Scientist: The target is a DUF1064 domain-containing protein from Oscillospiraceae, possibly just one domain of it. The starting binder is a 67-residue minibinder.

Target: MRLELDDLPPRYREQALKQIADRERRRAKRVEPVAKVQMTGILPQNAPKSEQDYYLTVILPKIQSGEVVKVLPRETFLLLPRRVFCGIKLPAAHYTPDFLLEHRDGKIEAVEVKSKFTRAAQRDYIYRRRLFIDLIAEPRGWTFTEHITEE

Starting binder: QPELEEIPTSPDDEDPLKAILGFPPEVRLRNYRLYRRGGRYYVIYELDPDYPPDYPPNIMYVHYWDQ

Structure prediction before any mutation:
């Protein structure tokens, strides 16, 4: 467990630093530390390489500049409810953007990272995208960004 | 202007990555990828869900260090 050193009174901070130093001394035989490691962000579980690439190349610089405040939890939006019409079962329609970004000005940006192959193979995507924009994004003042990859 | 480059990893990289990240041996890393851009390395990974409550489950962590 790591303590938040700046959150402790001065005498407890000294004790915490001593405890950390004792643990590091016990590990001295292994390998010298390579570098100071810093946490820079989080992503939703199971994010594929394409989303990791987008995070590192696009989102992270915007967080570092202060344009984006944070990545919000992934959310699935109900677009059309399940129902029956003339004996025909109509399934529900849902959409889950790959990222939801909170911007400094309070706006939310929904991002979809999609390969050309996946986009073509999922013929319903363009309709789910349109429904999401019309029913969720535009009424809320959100923006929508589509990023297309080669795979 | 350096480009982001993925460095291939294998299960053998778990222990070295834990050492860099400062995790004890009982921690398990999953789904990790290693990247480099300029003189900076990034690792994106998941933790075993049973690791201590200071580390929330069901997310990926992004850490970096400089060479």
């Amino acid at each position: 467990m790591r303590l938040e050193l700046d959150d402790l009174p001065p005498r407890y901070r000294e004790q915490a630093l001593k405890q950390i130093a004792d643990r590091e001394r016990r590990r001295a035989k292994r390998v010298e530390p390579v570098a100071k490691v810093q946490m820079t962000g989080i992503l939703p579980q199971n994010a594929p390489k394409s989303e990791q690439d987008y995070y590192l190349t696009v989102i992270l610089p915007k967080i570092q500049s202060g344009e984006v405040v944070k990545v919000l939890p992934r959310e699935t939006f109900l677009l059309l409810p399940r129902r029956v019409f003339c004996g025909i079962k109509l399934p529900a329609a849902h959409y889950t953007p790959d990222f939801l970004l909170e911007h400094r000005d309070g706006k939310i940006e929904a991002v979809e990272v999609k390969s050309k192959f996946t986009r073509a193979a999922q013929r319903d995507y363009i309709y789910r995208r349109r429904l999401f924009i019309d029913l969720i994004a535009e009424p809320r003042g959100w923006t929508f960004t589509e990023h297309i990859t080669e795979e | 202007q350096p480009e982001l480059e993925e460095i291939p990893t294998s299960p053998d990289d778990e222990d070295p990555l834990k050492a860099i990240l400062g995790f004890p041996p009982e921690v398990r890393l999953r789904n990790y990828r290693l990247y480099r851009r300029g003189g900076r390395y990034y690792v994106i990974y998941e933790l075993d869900p049973d690791y201590p409550p200071d580390y929330p489950p069901n997310i990926m962590y992004v850490h970096y260090w400089d060479q």

Where is the site?

Colleague: The binder's fourth strand pairs with the target strand from Gln38 to Leu43, while its second and third strands face the target helix bearing Lys49, Gln52 and Leu56. All structures and outcomes here are computed, with nothing measured experimentally. Each trial makes substitutions in the working design, the best binder so far.

Scientist: The first trial is p.Met60Glu/p.Tyr64Ser, in the fourth strand. Met60 lies against target Leu43 and Gln45 through Ala47, and Tyr64 against target Gln38 and Thr40. Beneficial, detrimental or neutral?

Colleague: Strongly detrimental, by prediction, with no reliable complex emerging. Burying a charge or removing the ring could each be responsible.

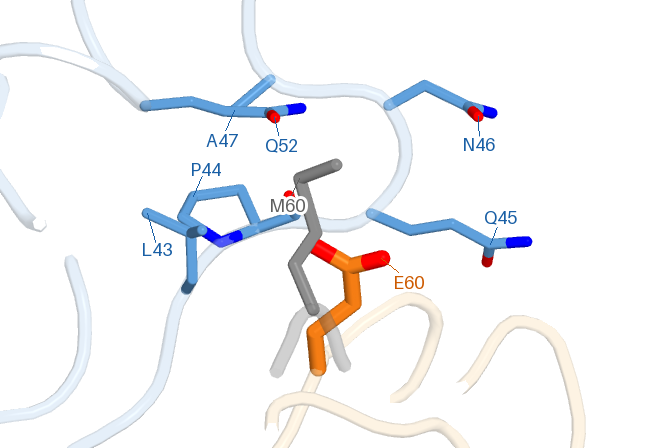
Position 60 with p.Met60Glu near target Leu43 and Asn46, with the old side chain gray, the new orange and target residues blue. Each close-up shows one of several predicted models, with close polar atoms joined by dashes; the description keeps to bonds found in a majority of the models.

Scientist: Take p.Arg40Thr/p.Ile44Leu/p.Glu46Leu, in the third strand. Arg40 grazes target Gln64, Ile44 contacts target Leu43, Gln52 and Leu56, and Glu46 hydrogen-bonds to target Asn46's backbone. Gain or loss?

Colleague: A large predicted loss, and the binder's placement becomes uncertain. Leucine branches differently from isoleucine and cannot replace glutamate's hydrogen bond, but no substitution is isolated.

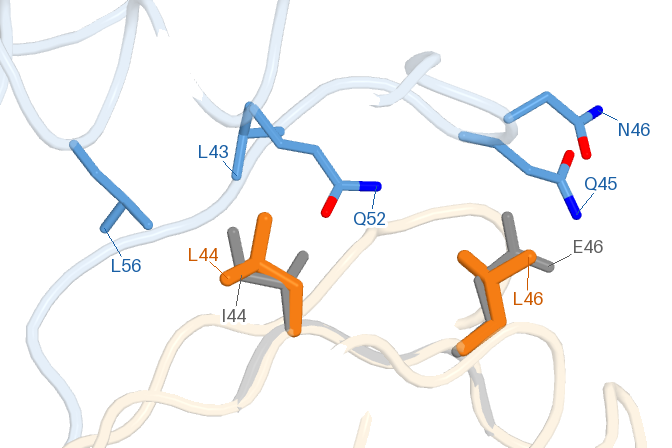
The p.Ile44Leu/p.Glu46Leu substitutions near target Leu43, Asn46 and Leu56.

Scientist: Does p.Asp54Ser/p.Met60His/p.Asp66Gln disrupt association? Loop residue Asp54 has no lasting contact, Met60 sits against target Leu43, and Asp66 skims target Ala35.

Colleague: Yes, severely: no dependable complex is predicted. I suspect the rigid, polar histidine, since Met60 had the most contact to lose.

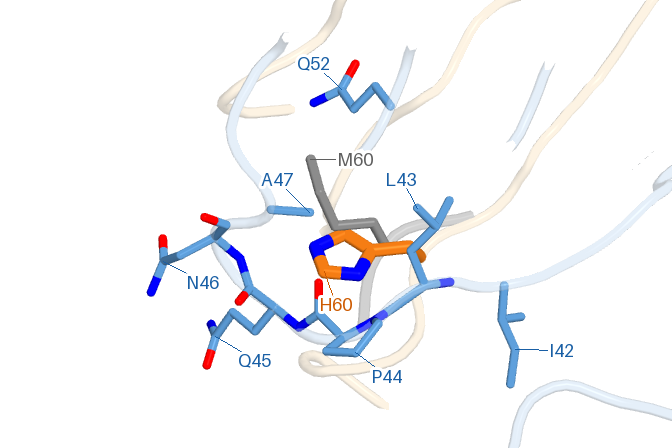
The p.Met60His substitution near target Leu43 through Ala47.

Scientist: How would you label p.Leu21Asp/p.Arg33Thr/p.Asn58Leu? Helical Leu21 brushes target Val37, second-strand Arg33 meets target Lys49, and loop residue Asn58 meets target Gln45.

Colleague: Highly detrimental in the prediction, which finds no settled arrangement. Aspartate might destabilize the binder's helix, though the cause is unresolved.

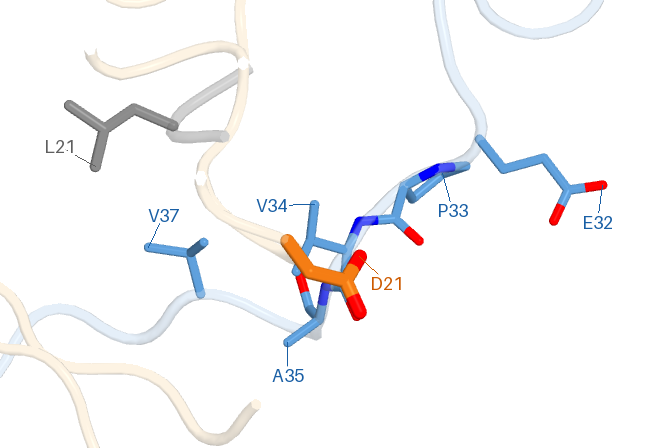
The p.Leu21Asp substitution near target Val34, Ala35 and Val37.

Scientist: Is p.Pro16Val a gain or a loss? Pro16, in the binder's helix, has no consistent target contact.

Colleague: Neither, by prediction. The binder shifts, but valine also stays unengaged, which probably explains the tolerance.

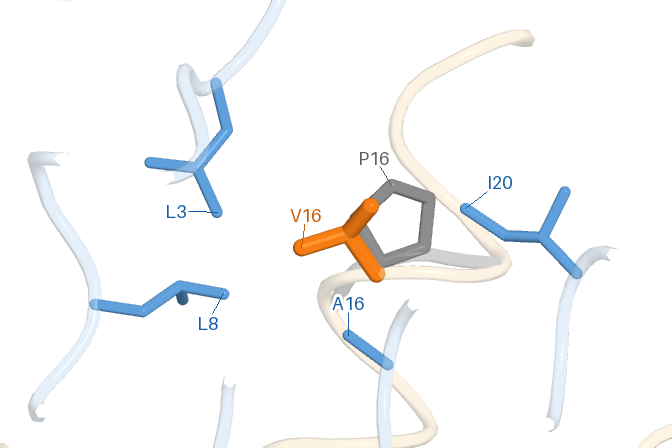
The p.Pro16Val substitution with target Leu3, Leu8 and Ile20.

Scientist: Does p.Leu21Pro/p.Arg37Tyr/p.Tyr61His disrupt association? Leu21 brushes target Val37, second-strand Arg37 hydrogen-bonds to target Leu56's backbone, and fourth-strand Tyr61 rests on target Met39.

Colleague: No, predicted association is about the same. Tyr37 reaches target Thr57, while Pro21 and His61 make only glancing contact. Binder Tyr55 gains target Pro9 and binder Leu4 loses target Leu56, so the changes may cancel.

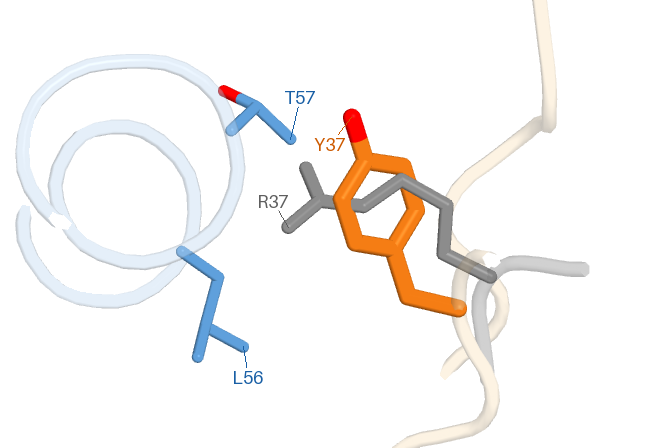
The p.Arg37Tyr substitution beside target Leu56 and Thr57.

Scientist: What label fits p.Tyr42Ile/p.Asp66Val? Third-strand Tyr42 covers target Leu56 and Leu60, and Asp66 skims target Ala35.

Colleague: Strongly detrimental, with no credible complex predicted. Isoleucine may be too short to cover those leucines, although Val66 could contribute.

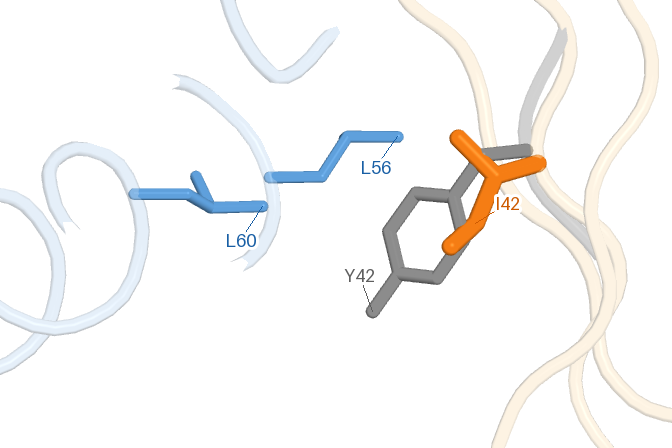
The p.Tyr42Ile substitution facing target Leu56 and Leu60.

Scientist: Would p.Glu6Asp/p.Arg40Lys be a gain or a loss? Loop residue Glu6 touches target Lys49, and Arg40 grazes target Gln64.

Colleague: A large predicted loss, leaving the binder without a clear position. Both charges are preserved, and the contacts don't explain it.

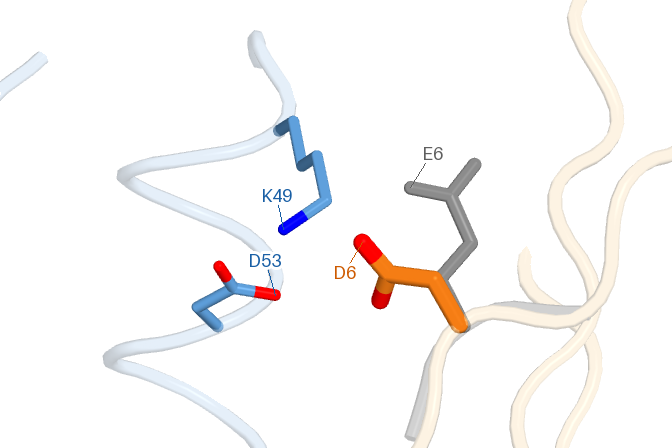
The p.Glu6Asp substitution near target Lys49 and Asp53.

Scientist: Does p.Arg30Leu/p.Glu46Arg disrupt association? First-strand Arg30 just reaches target Gln45, and Glu46 bonds to target Asn46's backbone.

Colleague: Yes, predicted association weakens. Leu30 is unengaged, and Arg46 lies against target Gln45 without that bond. Binder Arg33 bonds to target Gln52 in place of binder Tyr35, but sits close to positive target Lys49. The lost backbone bond and charge repulsion may both matter.

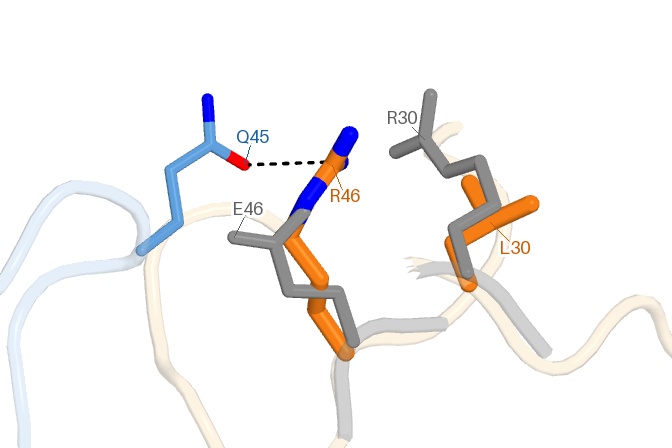
The p.Arg30Leu/p.Glu46Arg substitutions with target Gln45.

Scientist: How do you label p.Met60Phe alone? Met60 nestles against target Leu43 and the following loop.

Colleague: Severely detrimental, with no trustworthy complex predicted. Hydrophobicity alone seems insufficient. This spot probably needs methionine's slender, flexible chain, which also fits the glutamate and histidine results.

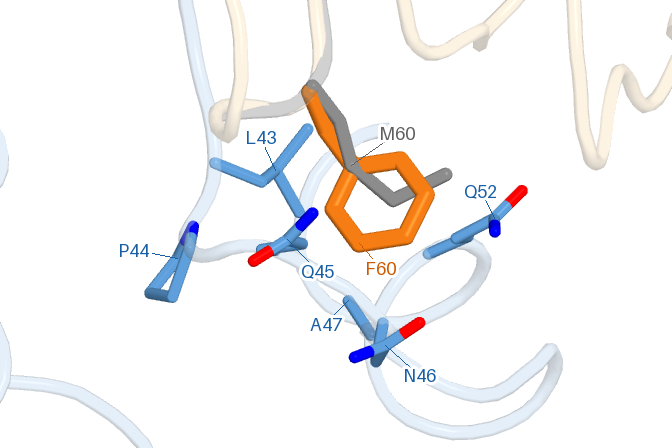
The p.Met60Phe substitution near target Leu43 through Ala47.

Scientist: Gain or loss for p.Tyr35Ala/p.Glu46Leu? Second-strand Tyr35 bonds to target Gln52 and covers target Leu56, while Glu46 bonds to target Asn46.

Colleague: A predicted loss. Ala35 loses contact, and Leu46 merely leans on target Gln45. Binder Arg33 picks up target Gln52 and Asp53, apparently too little to replace the ring and the bond at 46.

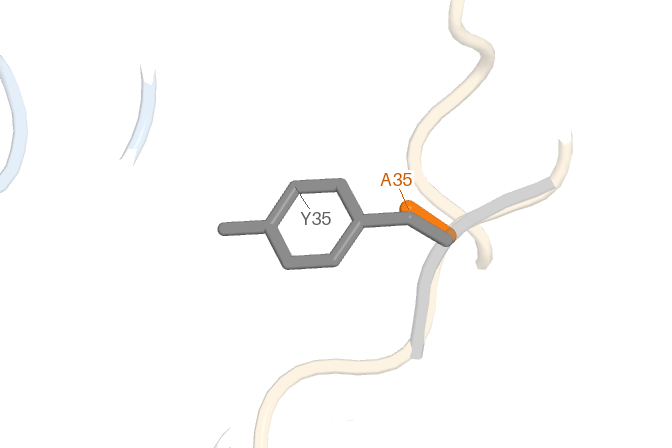
The p.Tyr35Ala substitution, with no target residue close enough to draw.

Scientist: Does p.Glu6Asp by itself disrupt association? Glu6 touches target Lys49.

Colleague: No, predicted association is essentially unaffected. Asp6 forms a salt bridge with target Lys49 but approaches negative target Asp53, plausibly an even trade. That points to p.Arg40Lys, or the combination, for the earlier loss.

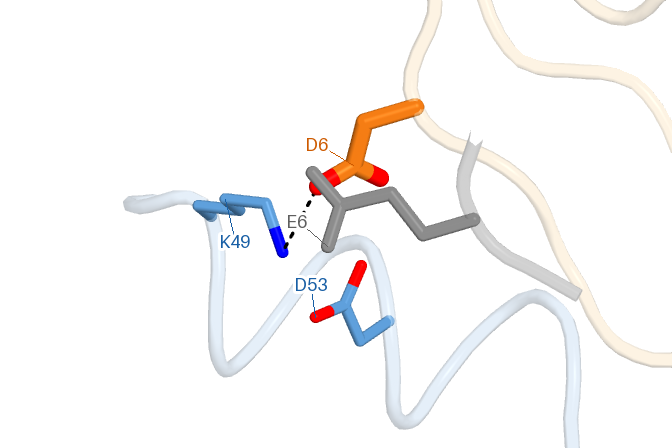
The p.Glu6Asp substitution beside target Lys49 and Asp53.

Scientist: Which label for p.Glu46Gln? Glu46 bonds to target Asn46's backbone.

Colleague: Beneficial, by prediction, and it becomes the working design. Gln46 keeps that bond and also engages target Asn46's side chain, while binder Ala19 gains a backbone bond with target Val34. An amide both donates and accepts hydrogen bonds, probably suiting asparagine better than glutamate, arginine or leucine does.

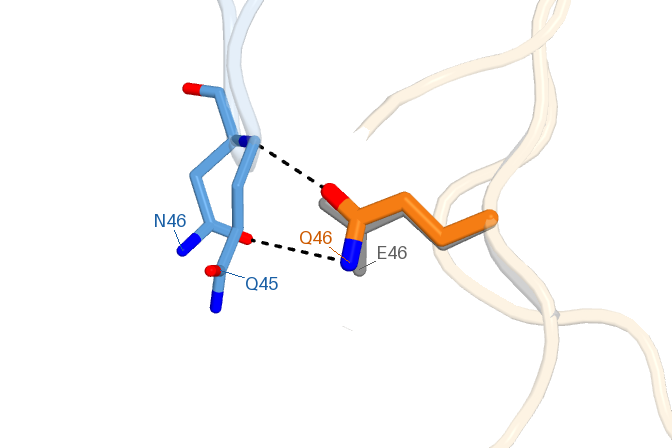
The p.Glu46Gln substitution beside target Gln45 and Asn46.

Scientist: Is p.Tyr35Phe/p.His63Ser a gain or a loss? Tyr35 contacts target Gln52 and Leu56, and fourth-strand His63 lies along target Val37 through Met39.

Colleague: A predicted loss. Phe35 keeps target Leu56 but lacks the hydroxyl for target Gln52, and Ser63 only skims the strand. Binder Arg33 gains target Gln52 and Asp53, but Gln46 loses its backbone bond, which may contribute.

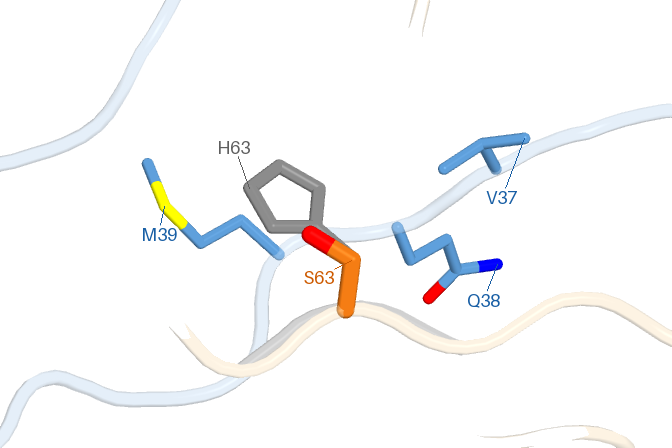
The p.His63Ser substitution along target Val37, Gln38 and Met39.

Scientist: Does p.Tyr35Phe/p.Ile59Val/p.Tyr64Glu disrupt association? Tyr35 sits as before, fourth-strand Ile59 touches target Tyr12 and Ile42, and Tyr64 contacts target Gln38 and Thr40.

Colleague: No, association is predicted to improve, and all three join the working design. Phe35 holds target Leu56, and Val59 keeps target Ile42 while adding a backbone bond to target Gln45. Glu64 retains strand pairing and hydrogen-bonds to target Gln64. Binder Arg33 again engages target Gln52 and Asp53. These polar contacts may help, but the credit is shared.

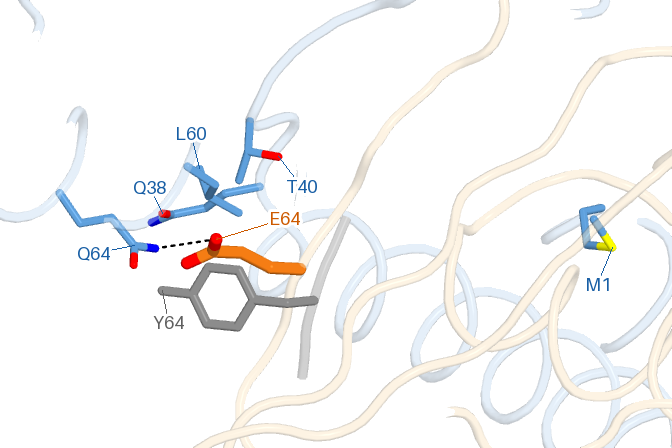
The p.Tyr64Glu substitution near target Gln38, Thr40 and Gln64.

Scientist: What label for p.His63Ser/p.Gln67Glu? His63 lies along target Val37 through Met39, and terminal Gln67 has no stable contact.

Colleague: Beneficial in the prediction, so both enter the working design. Ser63 lightly touches target Val37 through Thr40 and Glu67 stays free, so their contacts don't explain it. Serine also appeared in a losing trial, suggesting context matters.

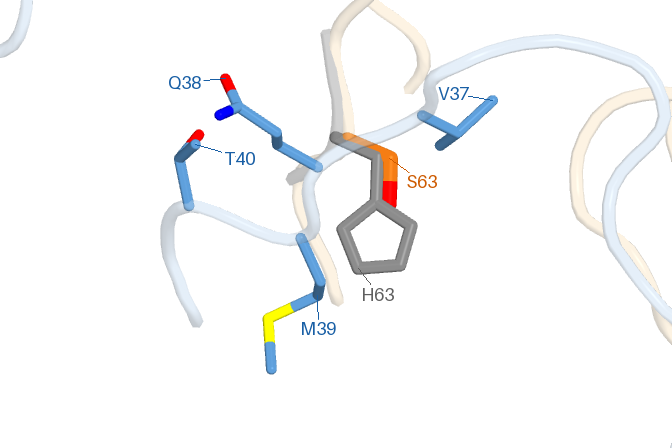
The p.His63Ser substitution along target Val37 through Thr40.

Scientist: Gain or loss for p.Ser63His/p.Glu64Tyr, restoring the original residues? Ser63 skims the target strand, and Glu64 now hydrogen-bonds to target Thr40.

Colleague: A predicted loss. The rings regain their former contacts, but binder Ile44 loses target Leu43 and binder Val62 loses target Gly41. Together, the bulkier residues may nudge the sheet out of its better fit.

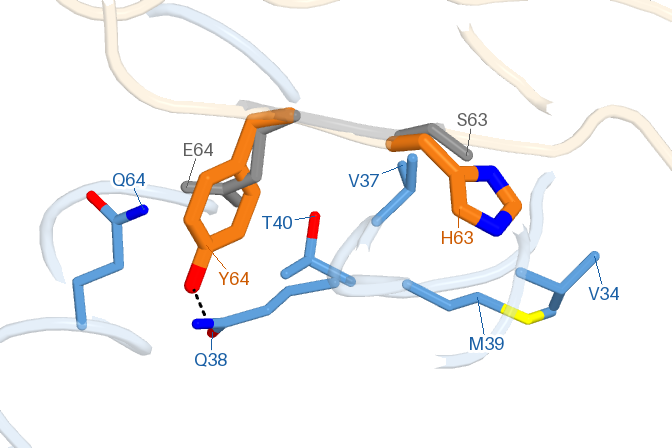
The p.Ser63His/p.Glu64Tyr substitutions near target Val37 through Thr40.

Scientist: Does p.Asp12Glu disrupt association? Helical Asp12 has no persistent target contact.

Colleague: No, predicted association hardly changes, although the binder shifts. Glu12 keeps the charge and stays unengaged, so it probably matters little.

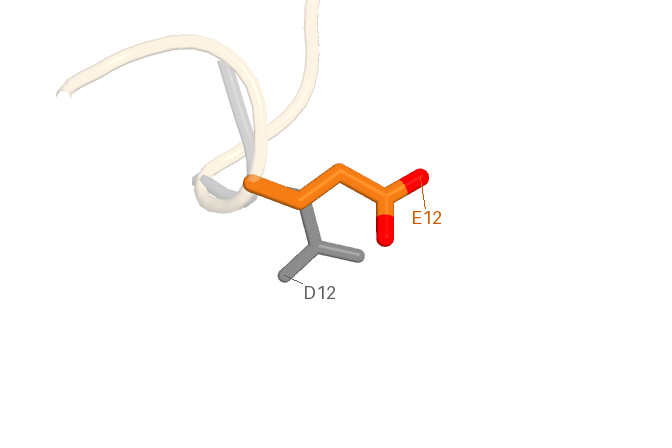
The p.Asp12Glu substitution, with no target residue within drawing distance.

Scientist: And the label for p.Glu3Pro/p.Pro16Val/p.Tyr61Ile? Loop residue Glu3 and helical Pro16 are unengaged, while Tyr61 rests on target Met39.

Colleague: Neutral, by prediction. Pro3 and Val16 stay free, and Ile61 keeps target Met39, suggesting a ring is optional there. Binder Ile44 and Val62 lose target Leu43 without evident cost.

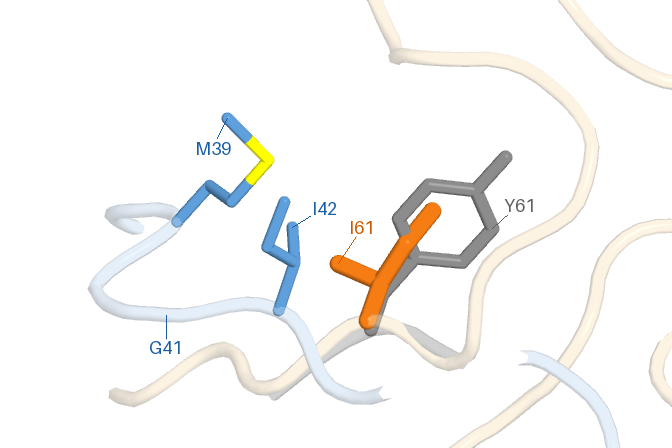
The p.Tyr61Ile substitution near target Met39, Gly41 and Ile42.

Scientist: Which design is best overall?

Colleague: The working design, carrying p.Tyr35Phe/p.Glu46Gln/p.Ile59Val/p.His63Ser/p.Tyr64Glu/p.Gln67Glu. It is predicted to bind far better than the start, with a confidently modelled interface.

Final binder: QPELEEIPTSPDDEDPLKAILGFPPEVRLRNYRLFRRGGRYYVIYQLDPDYPPDYPPNVMYVSEWDE

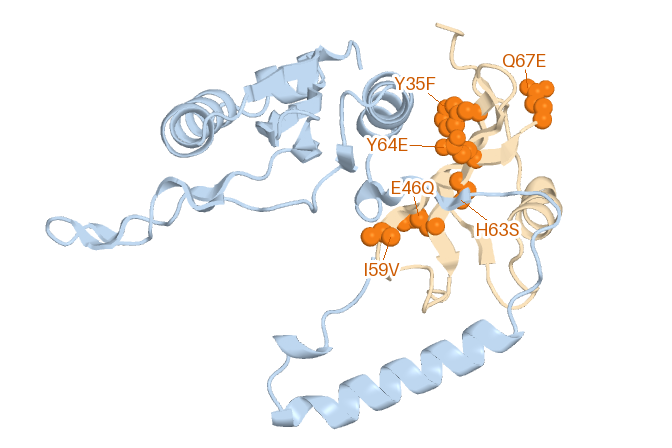
The final complex, with the target pale blue, the binder pale orange and substituted side chains as orange spheres.

Scientist: So what does this target want from a binder?

Colleague: The predictions favor a strand whose positions 60, 62 and 64 pair with the target backbone, with flexible methionine at 60. They favor hydrophobic cover for target Leu43, Leu56 and Leu60, supplied by rings at binder positions 35 and 42 and by Ile44. Binder Val59, Tyr61 and Trp65 cover target Ile42, Met39 and Val37.

Around that core, they favor an amide at 46 facing target Asn46, and binder Arg33 reaching target Gln52 and Asp53. Serine at 63 with glutamate at 64 is preferred over the original rings.

Above all, they argue against phenylalanine at 60. With less certainty, since substitutions came together, they disfavor charged or polar residues at 60, losing the ring at 35 or 42, arginine or leucine at 46, and replacing Arg40.